Client: The target is an ArsR family DNA-binding transcriptional regulator from Actinomycetes: MAALDVLADPSRRHIVELVSGGELNASAIAAHFDFSRPAVSQHLAILVDGGVLDVRRAGTRRYFRLNPASLTEAGDWLQAQASRWTRVLDALESALDEGEI

The starting minibinder is: STLAEELREAIRSLRELLARTTDGDKRRRIRRAIRAGKVILGVAEIAEGAAGLLPDAERMKREIARDARKVERIIRKARRV

Structure prediction before any mutation:
Amino acid sequence: MAALDVLADPSRRHIVELVSGGELNASAIAAHFDFSRPAVSQHLAILVDGGVLDVRRAGTRRYFRLNPASLTEAGDWLQAQASRWTRVLDALESALDEGEI
Amino acid sequence: STLAEELREAIRSLRELLARTTDGDKRRRIRRAIRAGKVILGVAEIAEGAAGLLPDAERMKREIARDARKVERIIRKARRV
């Protein structure tokens, strides 16, 4: 659920799409946006704090990559909700088939 | 219409069914269905774009939409009473 909240922002979704094919440093990410470097850095911090991105240092540069576990966990959670809805609807339908309302 | 719209309609229909249902067990099952549907609706309203980034997103959307349409079938059966 936390990953879904963090990714409600369209700019943060765009950042995730950019890094989905491999890690990028902050400058490479910032080049895709019109807003300031501090604003990009704030989005990256939110994504790291929310567990969506991991950061590693290589010398003076920071590289950002997708944390696949966070998206897998959110996907598993949403699938569980969808499956629960299927099960409760099936149970309701069965109860109605056994008798009239 | 969007998935959120389909979910809102399904939940509305379930609430109408609840209003005319007197059997306690059936009422409990209807309330469970409404609660479970509202969780999914919340995601669709607030985070649909984010949900699109999840693994198997398109399959889950189809599954959810199928179940939303199934609610209409359930309601139609109940109205024949």

How does it sit?

Consultant: Every structure and binding outcome here is computed, not measured. The binder's three helices meet a largely hydrophobic surface. Its L7, A10, A36, I40 and A68 surround target W85, while I30, V71 and I74 cover target L89 and L92. Binder L54 lies in a loop against the patch around target L71 and L78. Binder R59, E63 and D67 supply hydrogen bonds, and K70 and K77 form salt bridges.

Client: What does L17K do?

Consultant: Binder L17, in helix 1, has no lasting target contact. The candidate shows a large predicted loss and cannot be placed reliably. Lysine may disrupt the binder's own hydrophobic packing.

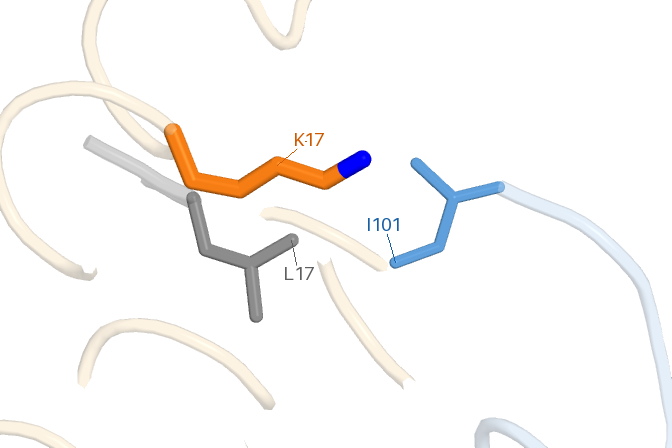
L17K overlaid on the parent's pose near target I101, with the old side chain gray, the new orange and the target blue. In every panel, a dashed line is a polar contact in that particular model; some don't hold up in repeat predictions, and the text doesn't count them.

Client: And V43A?

Consultant: V43, in helix 2, touches target L4, W77 and L78. Predicted binding is about the same. Alanine keeps only W77, but new contacts from binder I46 and G49 may compensate.

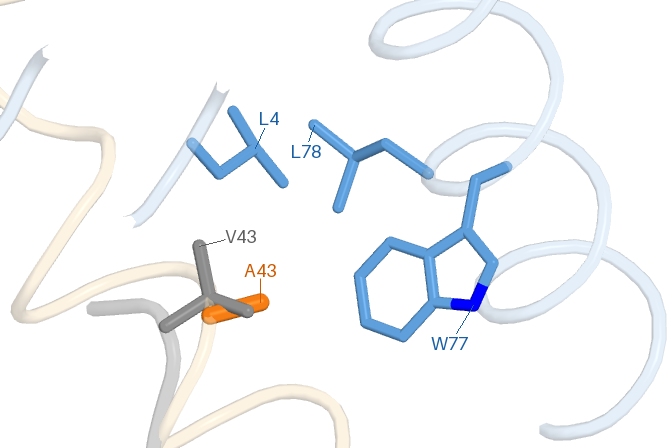
V43A with target L4, W77 and L78.

Client: What about R29K?

Consultant: This helix 2 arginine rests against target A91 and L92. Predicted binding hardly changes. Lysine keeps both and adds target A95, suggesting that either long, positive side chain serves.

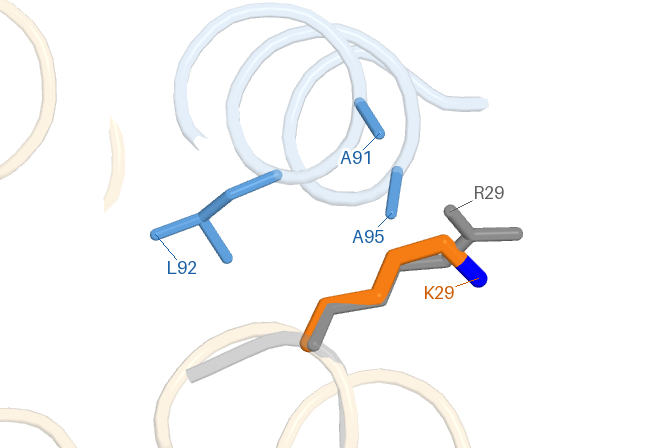
R29K with target A91, L92 and A95.

Client: How does L54N fare?

Consultant: The loop leucine contacts target L4, L71, A74, G75 and L78. This candidate is predicted to bind more weakly. Asparagine makes no stable contact, probably because its polar amide suits that greasy patch poorly.

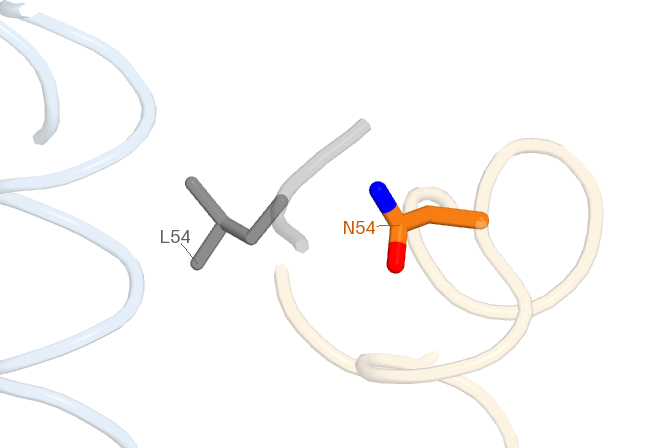
L54N, with the parent overlaid on the new pose.

Client: And L17M+I64R together?

Consultant: Binder L17 lacks a steady partner, while I64, in helix 3, touches target A82. The pair gives a predicted loss. Methionine reaches target L96, and arginine still meets A82. A charge beside that nonpolar residue may be costly, but neither mutation is tested alone.

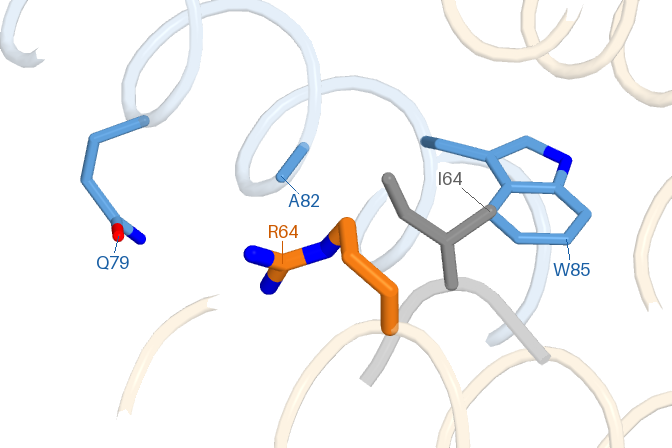
I64R with target Q79, A82 and W85.

Client: What happens with L53R?

Consultant: L53, at the end of helix 2, leans on target R13. Predicted binding is weaker. The new arginine meets target S20 and L66 instead, perhaps repelled by the positive charge of R13.

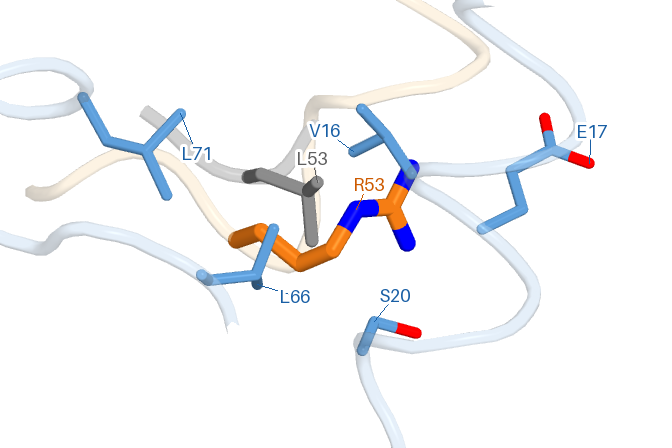
L53R with target V16, E17, S20, L66 and L71, the parent overlaid on the new pose.

Client: What about L54E?

Consultant: The parent is still the starting design, with its leucine on the patch around target L71 and L78. The predicted loss is large. Glutamate holds no steady contact, and burying a charge there would likely cost even more than burying asparagine.

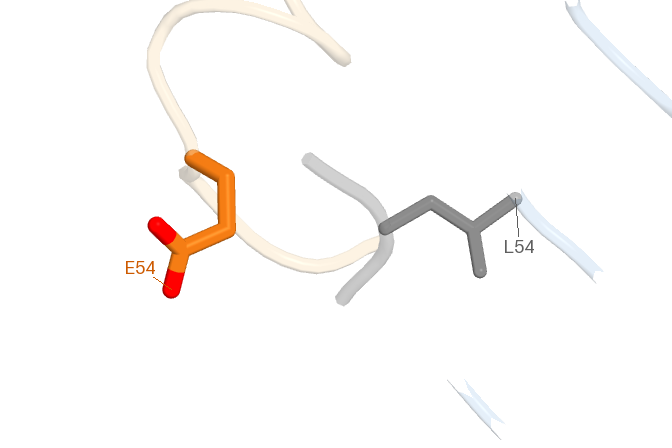
L54E, with the parent overlaid on the new pose.

Client: And L54I?

Consultant: It replaces the same leucine on the same patch. This candidate is predicted to bind more tightly and becomes the parent. Isoleucine only grazes target L4, L71, A74 and G75, while binder I46 gains target L4, L7 and A8, and some other contacts drop away. A differently shaped hydrophobic residue may let this end settle more favorably.

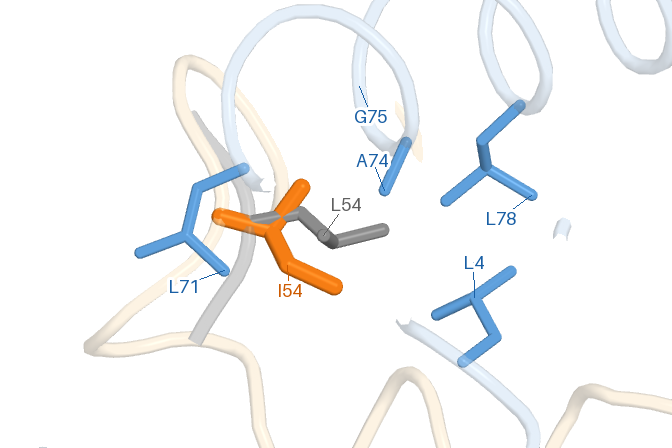
L54I with target L4, L71, A74, G75 and L78.

Client: What does I74V do?

Consultant: I74, in helix 3, touches target L89, L92 and E93. Predicted binding holds level, so the parent stays. The shorter valine gives up L89, a contact that seems dispensable from this position.

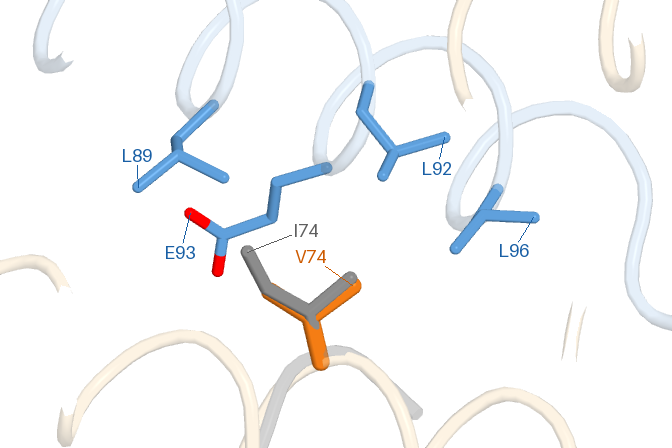
I74V with target L89, L92, E93 and L96.

Client: How about A33Y?

Consultant: In the parent, this helix 2 alanine lightly brushes target W85, V88, L89 and L92. The mutation is predicted to diminish binding greatly. No dependable arrangement emerges, probably because a tyrosine ring cannot fit where the helices approach so closely.

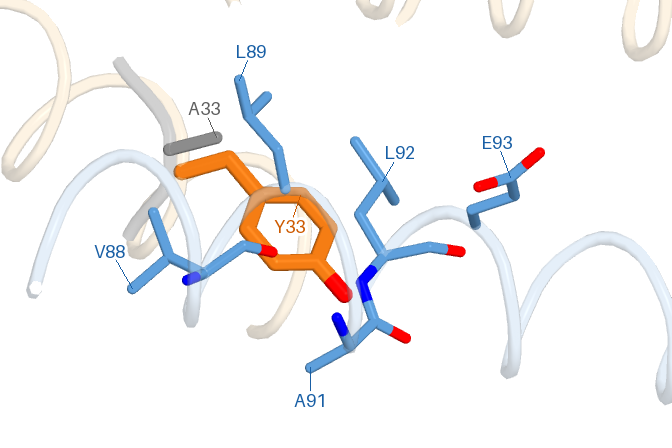
A33Y overlaid on the parent's pose, with target V88, L89, A91, L92 and E93.

Client: And R35V?

Consultant: R35, in helix 2, just reaches target R84. Predicted binding is essentially unchanged. Valine also skims R84, so the neighboring positive charges apparently cost little.

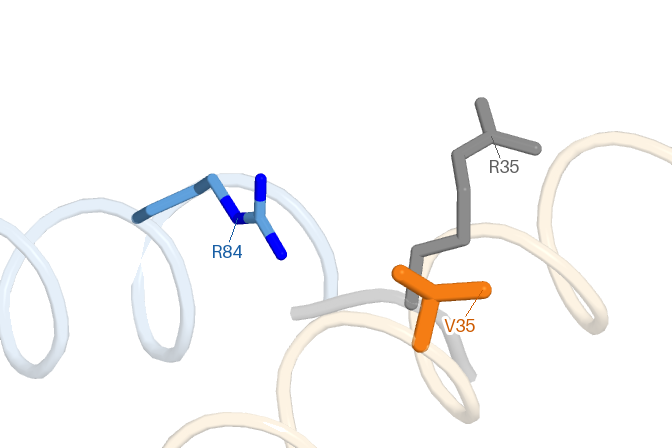
R35V with target R84.

Client: What about R80N?

Consultant: R80 sits in the binder's tail without a steady target partner. There is no appreciable predicted change. Asparagine finds no partner either, as expected outside the interface.

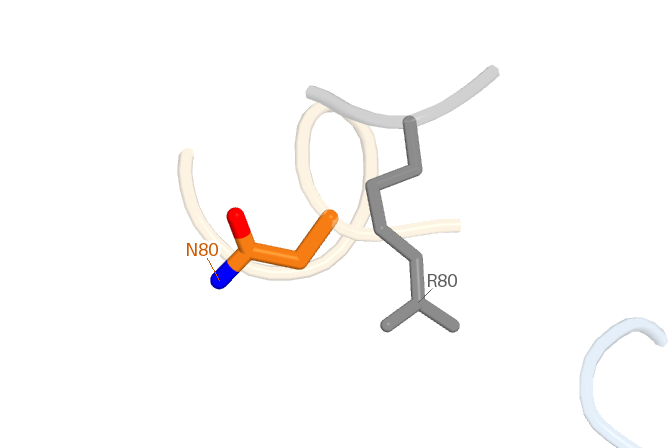
R80N, with the parent overlaid on the new pose.

Client: How does V71F fare?

Consultant: V71, in helix 3, lies against target L89. Predicted binding is far weaker. Phenylalanine still touches L89, but binder A10 loses target W85, suggesting that the ring crowds the surrounding packing.

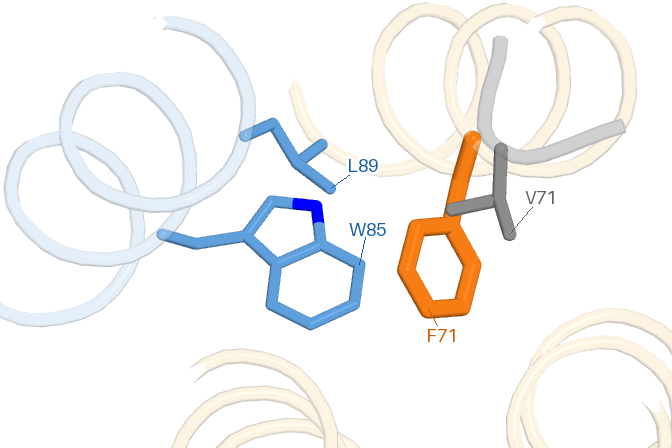
V71F with target W85 and L89.

Client: And I46K?

Consultant: The parent's I46, in helix 2, covers target L4, L7 and A8. Predicted binding stays similar, and isoleucine is retained. Lysine forms a salt bridge with target D5, which may offset the lost hydrophobic contacts.

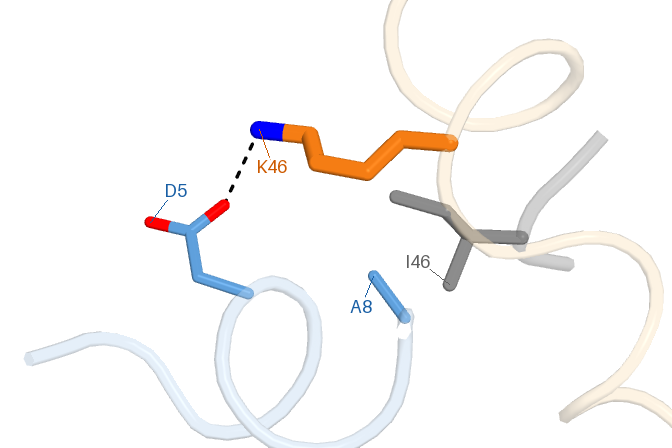
I46K with target D5 and A8, the parent overlaid on the new pose.

Client: What happens with R32E+M60I?

Consultant: R32, in helix 2, grazes target V88, and M60, in helix 3, contacts target G75, L78 and Q79. The pair brings a predicted gain and joins L54I in the parent. Glutamate lightly touches target R84 and V88, while isoleucine keeps L78 and Q79. Charge complementarity with R84 or a less flexible side chain at 60 could help, but their effects cannot be separated.

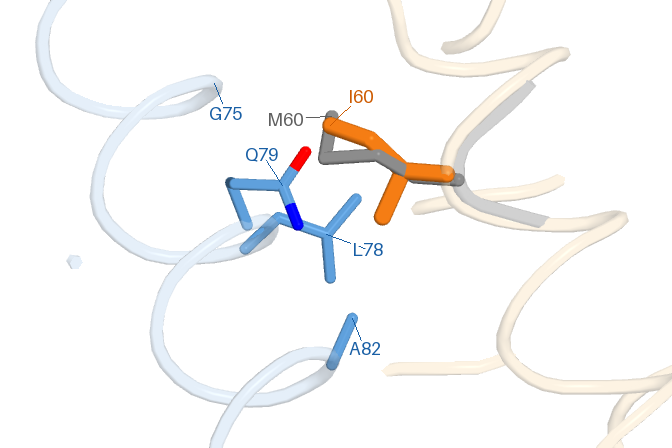
M60I with target G75, L78, Q79 and A82.

Client: What about K61I?

Consultant: K61, in helix 3, has no persistent target contact. The mutation is predicted to boost binding and is carried forward. Isoleucine has no such contact either, although binder A47 now meets target L78. The contacts leave the reason unclear, though better packing within the binder is possible.

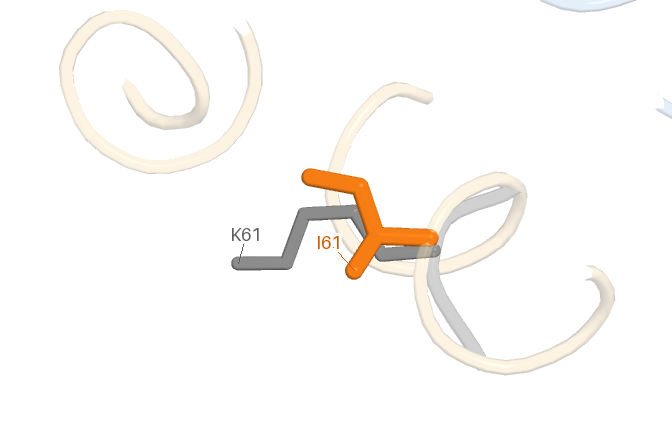
K61I, with no target residue close enough to show.

Client: Which design comes out best overall?

Consultant: The one carrying R32E+L54I+M60I+K61I, predicted to bind far more tightly than the start: STLAEELREAIRSLRELLARTTDGDKRRRIREAIRAGKVILGVAEIAEGAAGLIPDAERIIREIARDARKVERIIRKARRV

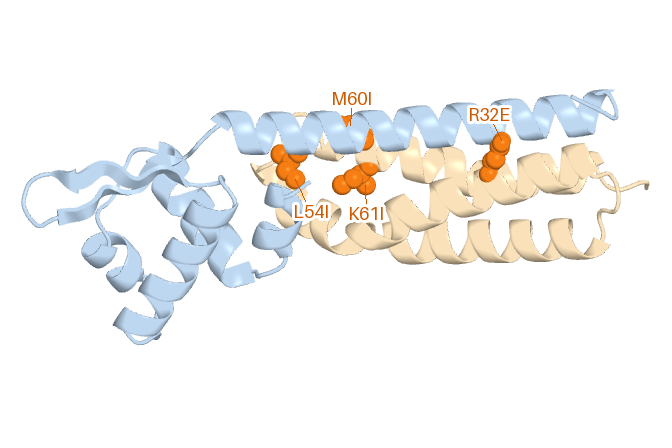
The final complex, with the target pale blue, the binder pale orange and the mutated side chains as orange spheres.

Client: So what does this target want from a binder?

Consultant: The predictions favor a closely fitted hydrophobic face around target W85, L89 and L92, supplied by binder L7, A10, I30, A36, I40, I64 and V71. They favor compact side chains at binder 33 and 71, where aromatic rings bring large predicted losses. At the loop end, binder 54 does best as isoleucine among the residues tried, and 53 prefers leucine to arginine near target R13.

Polar contacts border that face in the model. Binder R59 and D67 hydrogen-bond to target Q79 and T86, and binder K70, R73 and K77 pair with the acidic stretch of target D90, E93 and D97, although no candidate tests them.

The predictions also favor isoleucine at binder 61 and the combination of E32 with I60, while tolerating the substitutions tried at 29, 35, 43, 46, 74 and 80. They argue against extra bulk in the tight center, polar or charged residues at binder 54, and lysine at binder 17, even though the leucine there has no steady target contact.